A single tryptophan, the only one in the chain, sits on a helix at one side of this site. Beside it lie several strands and a run of loops dotted with glycines and arginines. The target is a cyclic nucleotide-binding domain-containing protein from the Terrabacteria group, possibly just one domain of it.

Target sequence: MAATAELGQDERMELLRGVRLFHGVGDEDLATIAAKANEVSFDPGRTIVRQGEVGTGFFMIVSGIARVVRDGETLSRLGPGEFFGELSLLDGQPRIANVVAEEPTTCLALASWDFEAILASEPGVALAVLRGVARRLRSVSEDHRH

The binder was a 72-residue minibinder with three helices.

Starting sequence: MKKLIEKFYIFLDKFIYFLDRKNVKKTKKSFKKLKKYYNKIKSDDPNYDNMELDIMYEMAKKKFKKFLKEAQ

Backbone model:
Amino acid sequence: MAATAELGQDERMELLRGVRLFHGVGDEDLATIAAKANEVSFDPGRTIVRQGEVGTGFFMIVSGIARVVRDGETLSRLGPGEFFGELSLLDGQPRIANVVAEEPTTCLALASWDFEAILASEPGVALAVLRGVARRLRSVSEDHRH
Amino acid sequence: MKKLIEKFYIFLDKFIYFLDRKNVKKTKKSFKKLKKYYNKIKSDDPNYDNMELDIMYEMAKKKFKKFLKEAQ
């Protein structure tokens, strides 16, 4: 089982403020989000999200580096302030890539029910998720142009 | 194994649904099923490494403990 890191509530809020997804979210709502998040730590080499499996977690990196791997190919690396796992929560489909801790990595994790509640109550967050998805889609389309 | 994981998430959804509606009886029933399928997954393949599944189950246990405390 992943171990819990010792971040305080104020530190969790500061991390969330650095995540573009939560830009414009007021301090009260941000505190609620921080309170719902669970701190989870991963040893190097551990698979956080496994390609092909159903999953309900949304993860935001506090510290460390995670590698995104699809079909054996490294697509990108994610560092502090970045997030992953959103696609399966948005469309209900299996994870499209592995996300593997490359070094000791700590995340804030939100379960799908908390993520969905946040999207429903915070239109700004929902729009930010849509913009993030659109950017990722545009990037993939440009890379796979015929 | 895929069917067992599907059952786990079905009962996780039901657990949250009834918990949000303060239905004590159905919340307890749903959690019992959730725990059953979690245990079946772990016994079916003890080497199966699914950190996300473990994290979700721990979150559900935490919510359930809080729910039972408040339902007294």

All structures and binding effects described here were computed, and none was observed in an experiment. Edits always refer to the binder, and each design was compared with the parent, the best design up to that point. The first parent had no reliable position on the target.

## Design 1: The loop and helix 3

Y48->F/N50->G/I55->V/M56->L changed two loop residues and two in helix 3, none with known contacts. Computed binding went down. The binder still had no settled position, so there was no interface to explain the drop.

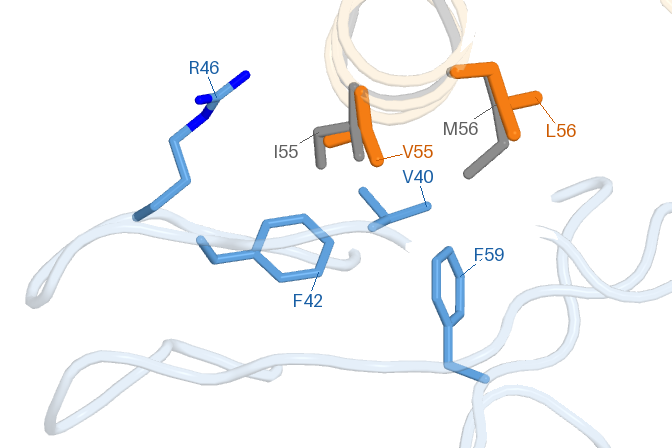
I55->V/M56->L near target V40, F42, R46 and F59, with the old binder laid onto the new pose, old side chains in gray, new ones in orange and target residues in blue. Dashes in these pictures mark polar contacts in a single prediction; the text goes by what most predictions agree on, which may be fewer bonds.

## Design 2: Valine at 51

M51->V/E58->D shortened two helix 3 side chains of the unplaced parent. The prediction came out about level, and the parent stayed. Binder V51 rested against target F42 and R46, while binder D58 found no lasting partner.

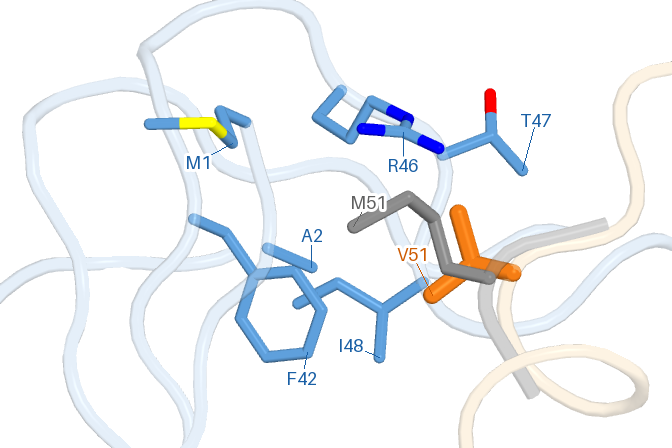
M51->V beside target F42, R46, T47 and I48.

## Design 3: Positions 48, 49 and 63

Y48->M/D49->E/K63->I removed a ring and lengthened an acid in the loop, and took a charge off helix 3, again with no contacts to go on. This was a poorer predicted binder. Its placement remained too uncertain to say why.

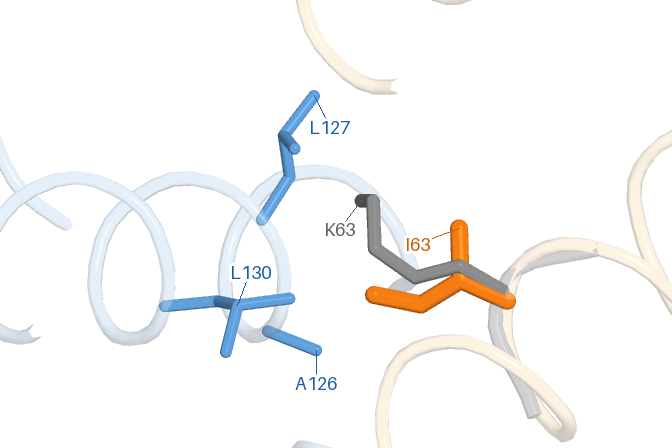
K63->I near target A126, L127 and L130, with the old binder laid onto the new pose.

## Design 4: Two small hydroxyls

Y9->T/D49->S put small polar side chains into helix 1 and the loop, where the old residues had no established partners. It came out behind in the prediction, still without a dependable pose.

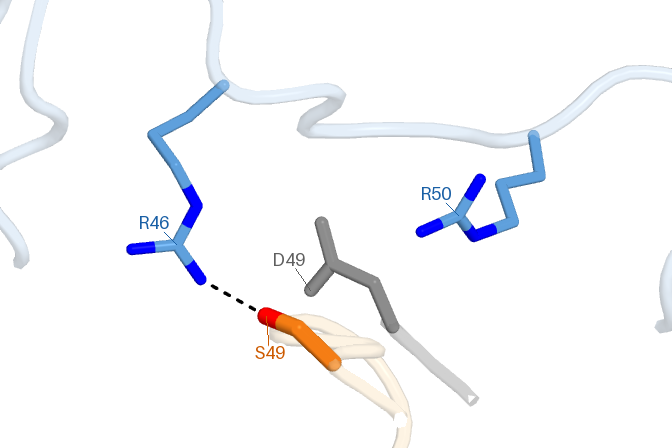
D49->S near target R46 and R50.

## Design 5: A charge reversal

Y9->I/E52->R/M56->S turned an acid in helix 3 into a base and swapped two other residues of the unplaced parent. Computed binding fell, and no trustworthy interface appeared to account for it.

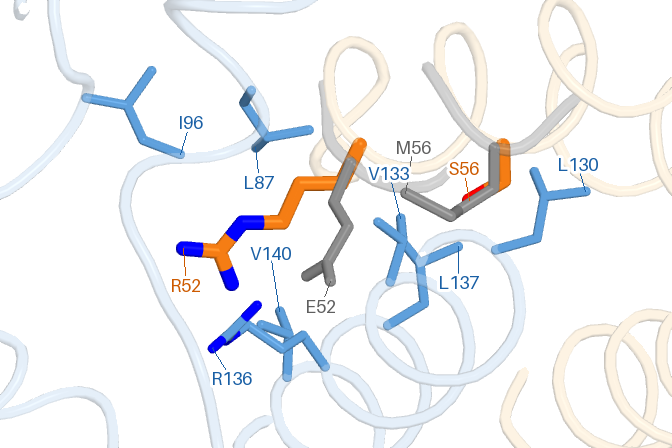
E52->R/M56->S near target L87, I96, L130 and R136, with the old binder laid onto the new pose.

## Design 6: Two methionines and two lysines

K42->H/M51->Q/M59->L/K65->E made one edit in helix 2 and three in helix 3, all at positions without known contacts. The result was a better predicted binder, now with a defined pose, and it became the parent.

Binder Q51 lay against target F42, R46, T47 and I48, and its backbone hydrogen-bonded to that of T47. Binder L59 met target N38 and W113, while binder H42 and E65 had no steady contacts. Glutamine may suit this partly polar patch by offering a long side chain with an uncharged polar tip, though none of the four edits was tested alone.

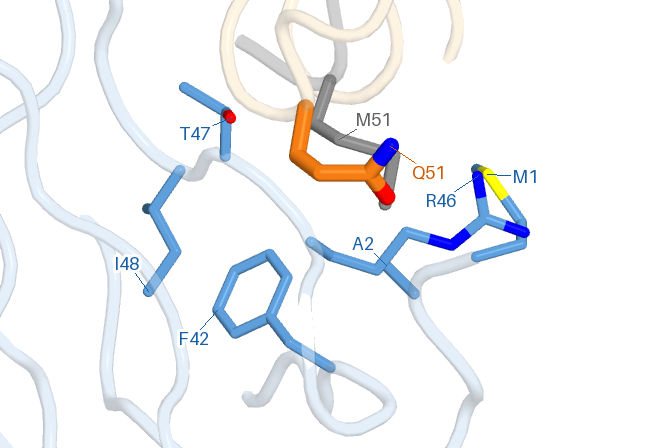
M51->Q beside target F42, R46, T47 and I48.

## Design 7: Arginine at 51, aspartate at 52

Q51->R/E52->D/L59->M revisited the two new contact residues and shortened the acid at 52. In the parent, binder E52 formed a salt bridge with target R95, hydrogen-bonded to the backbone of target I48, T56 and G57, and packed against target V49, G55 and F59.

Computed binding went down. Binder D52 kept those contacts and binder M59 added target A109 and A111, but binder R51 brought a positive charge close to target R46. Repulsion is a plausible cause, as is the acid's shorter reach.

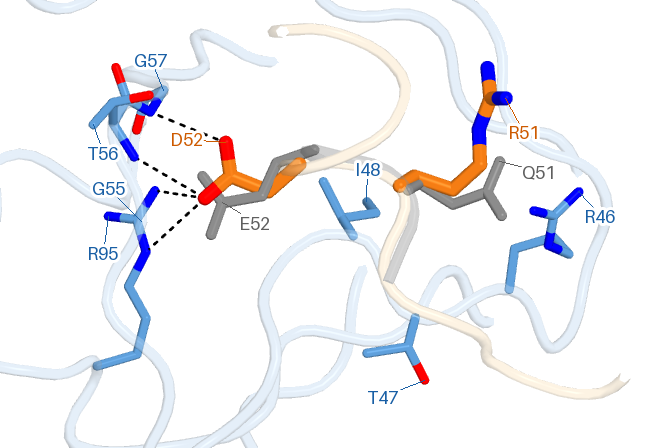
Q51->R/E52->D with target R46, T47, T56, G57 and R95.

## Design 8: Lysines on helix 1

Y9->K/L12->K/E52->D paired the shorter acid with two new charges. Binder Y9 had covered target V54, G55 and T56, and binder L12 had touched target W113.

This design came out behind in the prediction. Binder K9 reached only target V54, and binder K12 put a charged side chain against the tryptophan, where leucine is probably more comfortable. Binder D52 kept the salt bridge and gained a hydrogen bond to target T56, but no longer packed on target G55.

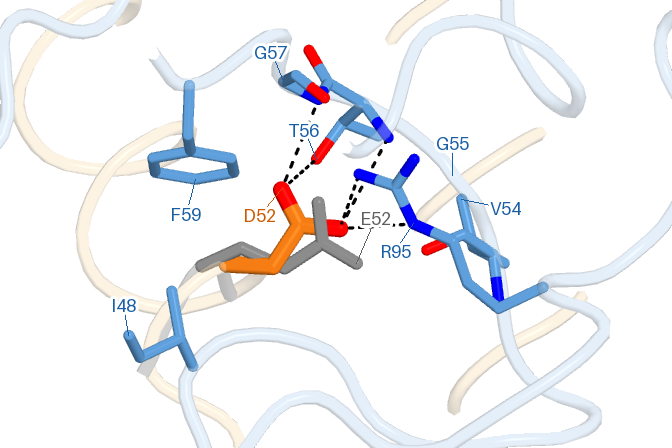
E52->D with target I48, G55, T56, G57 and R95.

## Design 9: Phenylalanine at 52

I5->Y/E52->F/L59->R replaced the binder's acid at 52 with a ring, and also altered I5, which touched target E53, and L59, which touched target N38 and W113. Computed binding dropped sharply, and the pose was no longer reliable. Phenylalanine can neither pair with target R95 nor accept hydrogen bonds from the loop backbone, which probably contributed.

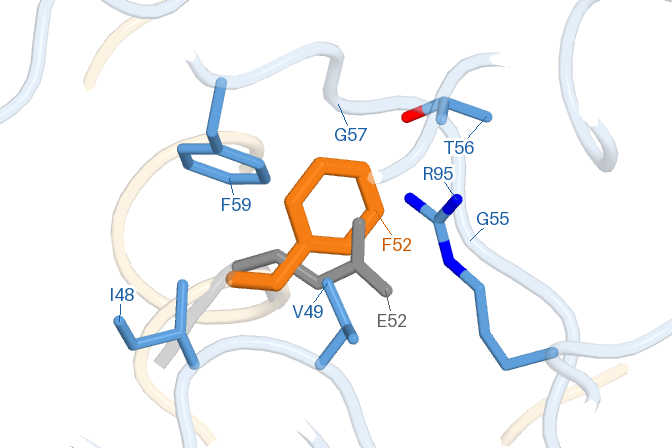
E52->F near target T56, G57, F59 and R95, with the variant laid onto the earlier design's pose.

## Design 10: Four edits along helix 3

Q51->F/E52->L/D54->E/E58->P made the binder's two polar contact residues at 51 and 52 hydrophobic. Its D54 and E58 had no regular partners. This was a much poorer predicted binder, with no clear placement. Losing the acid's bonds is one likely reason, and a proline that could disrupt the helix is another.

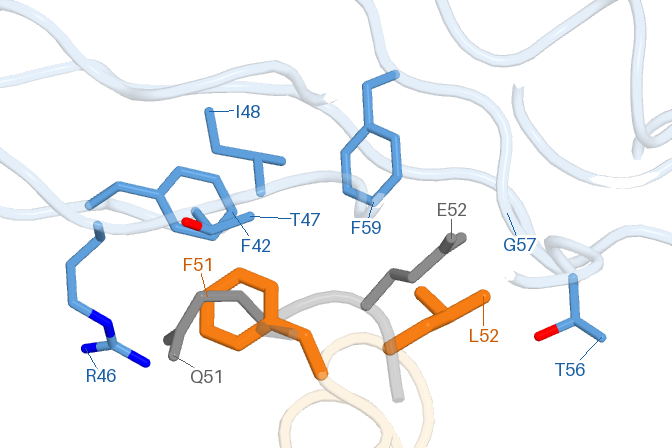
Q51->F/E52->L near target F42, R46, T56 and G57.

## Design 11: Tryptophans on helix 1

Y9->W/I16->W/I55->S/L59->M changed four packing residues. Binder Y9 lay on the loop at target V54, binder I16 and L59 touched target W113, and binder I55 sat against target V40, F42 and F59.

The design finished far behind in the prediction and lost its defined pose. The large rings may have crowded the interface, and serine would cover the hydrophobic strand residues poorly.

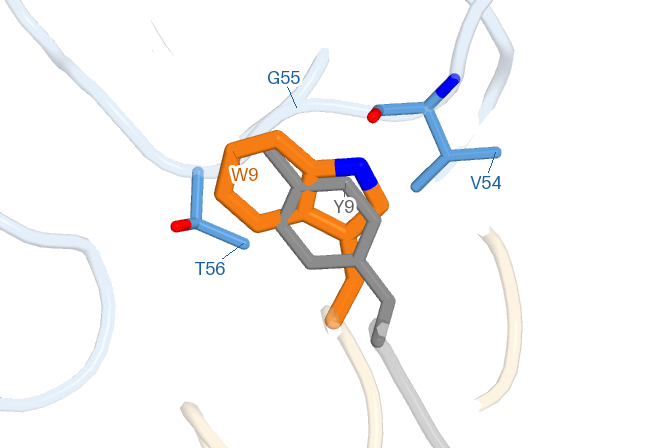
Y9->W near target V54, G55 and T56.

## Design 12: Smaller residues at 9 and 55

Y9->N/I55->V trimmed both the binder's ring over target V54, G55 and T56 and its isoleucine against target V40, F42 and F59. Computed binding went up, making this the new parent.

Binder N9 only grazed target V54 and T56, and binder V55 kept target V40 and F42 but not F59. Fewer contacts do not readily explain a gain, although less bulk may have let the helices seat better. I55->V had also appeared in the unsuccessful design 1, among different edits.

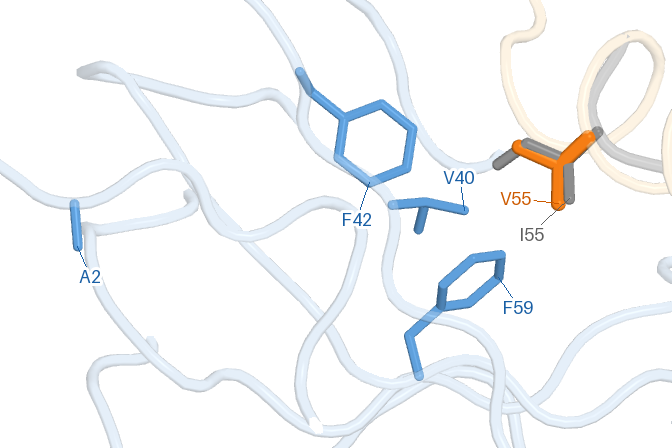
I55->V beside target V40, F42 and F59.

## Design 13: Phenylalanine at 16

I16->F/E52->D enlarged a binder residue touching target W113 and shortened the acid paired with target R95. The prediction put it behind the parent.

Binder F16 reached target A111 as well as W113, and binder Y17 joined it on the tryptophan. However, binder L12 and K63 lost that ring, binder Y48 lost a hydrogen bond to target E53, and binder D52 lacked the contact with target G55. The interface seems to have shifted, and either edit could be responsible.

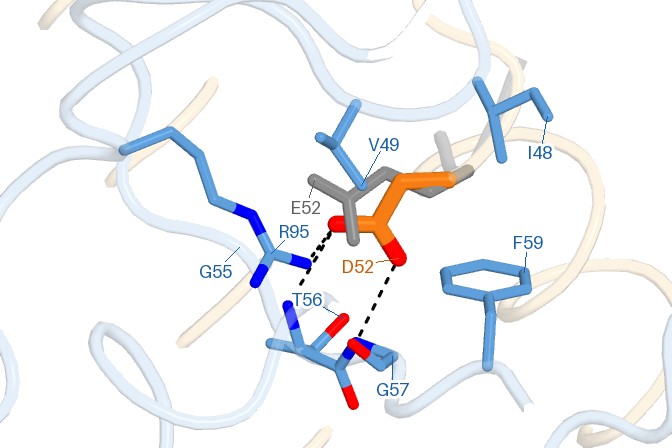
E52->D with target V49, G55, T56, G57 and R95.

## Design 14: Positions 27, 33 and 71

T27->A/K33->L/A71->S changed two residues in helix 2 and one near the binder's end, none in steady contact with the target. Computed binding was essentially unchanged, so the parent stayed. The new side chains also stood clear of the interface, although binder M56 picked up target G57.

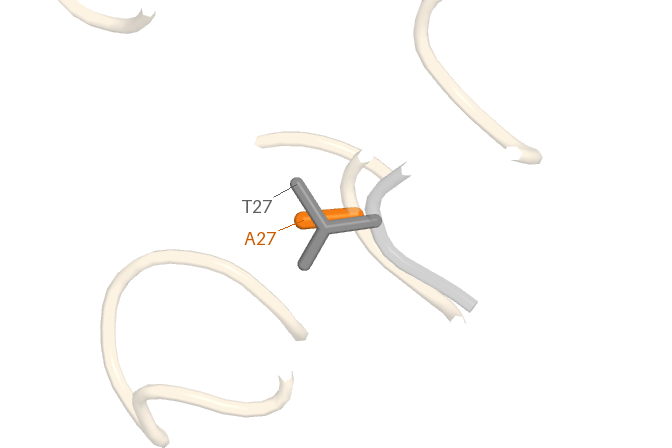
T27->A, with no target residue close enough to draw.

## Design 15: Asparagine at 51, methionine at 52

Q51->N/E52->M shortened the binder's amide beside target F42 and R46 and neutralized the position facing target R95. It was a far poorer predicted binder, and its placement became uncertain. Methionine has roughly the reach of glutamate but no carboxylate, which suggests that filling the space is not enough. The shorter amide may have added to the loss.

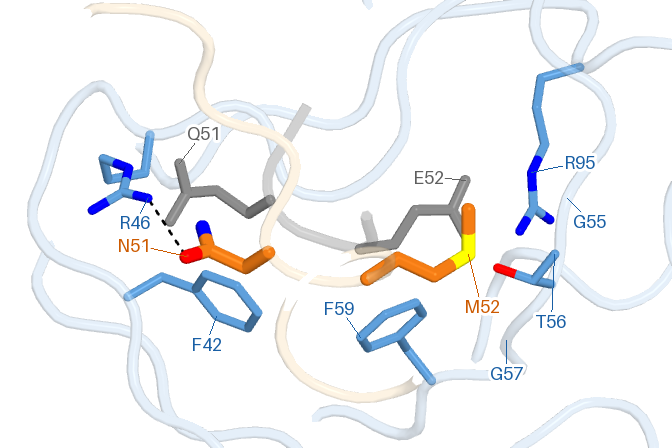
Q51->N/E52->M near target F42, R46, T56, G57 and R95.

## Design 16: Positions 40, 43 and 53

K40->G/S43->K/L53->M edited two residues in helix 2 and one in helix 3, all without lasting target contacts. It came out ahead in the prediction and took over as parent.

The new residues had no steady partners either, but binder N9 now packed on target V54, and binder E52 gained a further hydrogen bond to target T56. A small adjustment of the binder's fold may have been responsible.

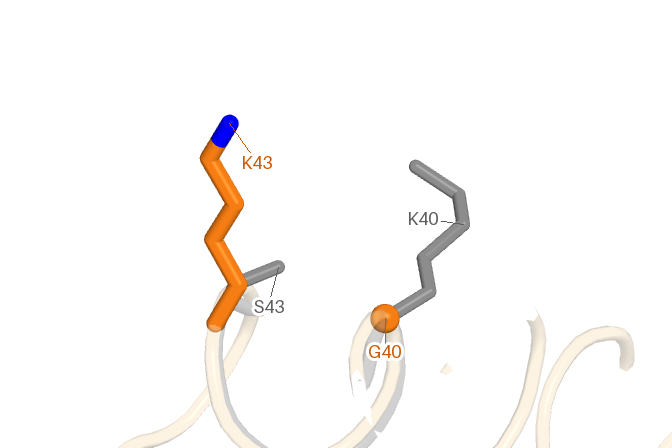
K40->G/S43->K, with no target residue close enough to draw.

## Design 17: Three edits on helix 1

K7->E/F8->Y/F18->Y reversed a charge and added hydroxyls to two rings, none of which had a regular partner on the target. Computed binding rose, and all three edits were carried forward. The new residues stayed off the interface, so contacts do not explain the gain.

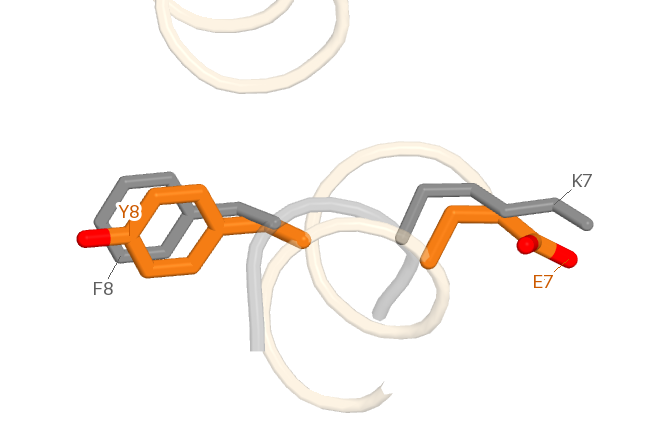
K7->E/F8->Y, with no target residue close enough to draw.

## Design 18: Isoleucine at 12, glutamate at 49

L12->I/D49->E made two conservative swaps. Binder L12 touched target W113, while binder D49 packed against target R46 and T47 and hydrogen-bonded to both the side chain and backbone of T47.

Computed binding fell a long way. Binder I12 still touched the tryptophan, and binder E49 even formed a salt bridge with target R46. But the bond to the side chain of target T47 disappeared, as did binder E52's extra bond to target T56. The shorter aspartate may fit this loop more precisely, though the isoleucine could share the blame.

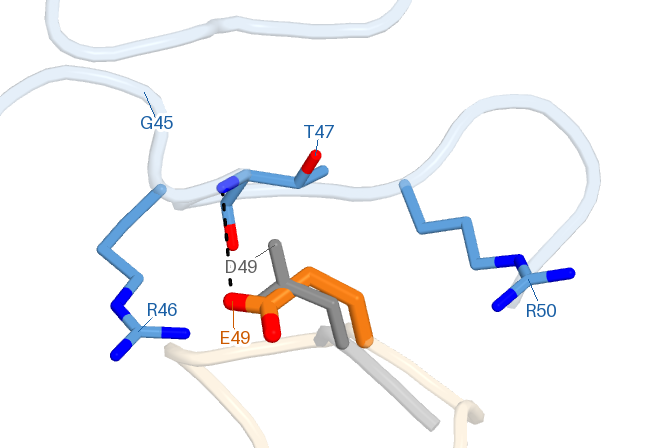
D49->E with target G45, R46, T47 and R50.

## Design 19: Positions 57 and 71

Y57->F/A71->S removed one hydroxyl and added another on helix 3, at positions without steady contacts. The prediction hardly moved, and the parent was kept. Neither new residue engaged the target.

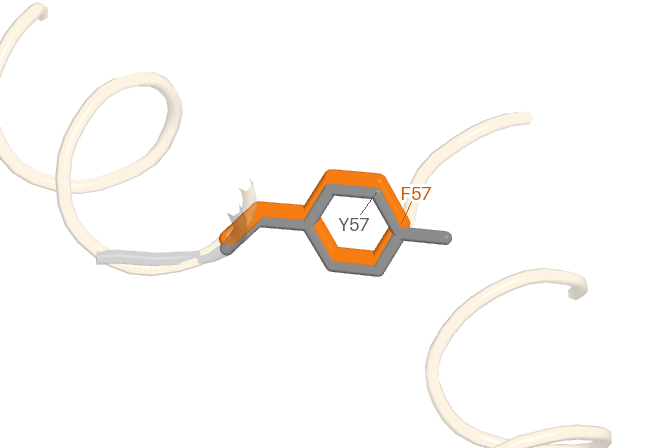
Y57->F, with no target residue close enough to draw.

## What this target wants

Design 17 was the best overall, combining its own edits with those of designs 6, 12 and 16. It was a far better predicted binder than the start, with a confidently modelled interface.

Final sequence: MKKLIEEYNIFLDKFIYYLDRKNVKKTKKSFKKLKKYYNGIHKDDPNYDNQEMDVMYELAKKKFEKFLKEAQ

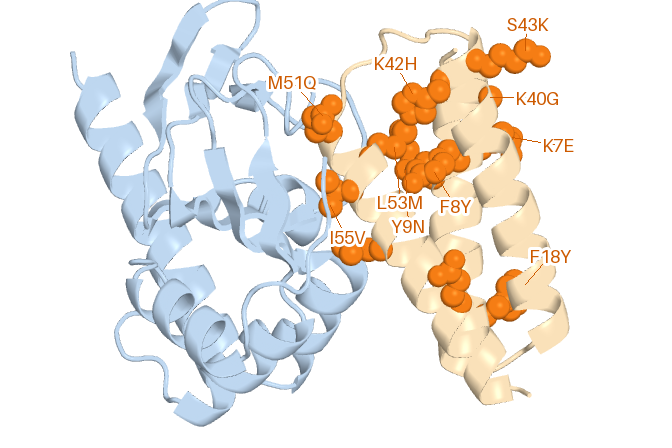
The final complex, with the target in pale blue, the binder in pale orange and the side chains that differ from the start as orange spheres.

The predictions favor a polar core where the binder's loop enters helix 3. Glutamate at 52 pairs with target R95 and bonds to the backbone of target T56 and G57. Aspartate at 49 bonds to target T47, and glutamine at 51 lies against target F42 and R46. Binder Y48 and N50 extend this patch to target R50, with Y48 also bonding to target E53.

Around that core, they favor modest side chains. Binder V55 covers target V40 and F42, binder M56 meets target T56 and A111, and binder L59 touches target N38. Binder L12, I16 and K63 gather on target W113, while binder I5 and N9 rest on target E53 and V54.

The predictions argue most strongly against a hydrophobic residue at 52: all three such designs lost their pose, while all three with aspartate kept it but fell behind. They also discourage a positive charge beside target R46, a longer acid at 49 and large rings at 16. Every one of these edits came with others, so each warning is an inference. Positions outside the interface deserve attention too, since two of the computed gains came entirely from edits there.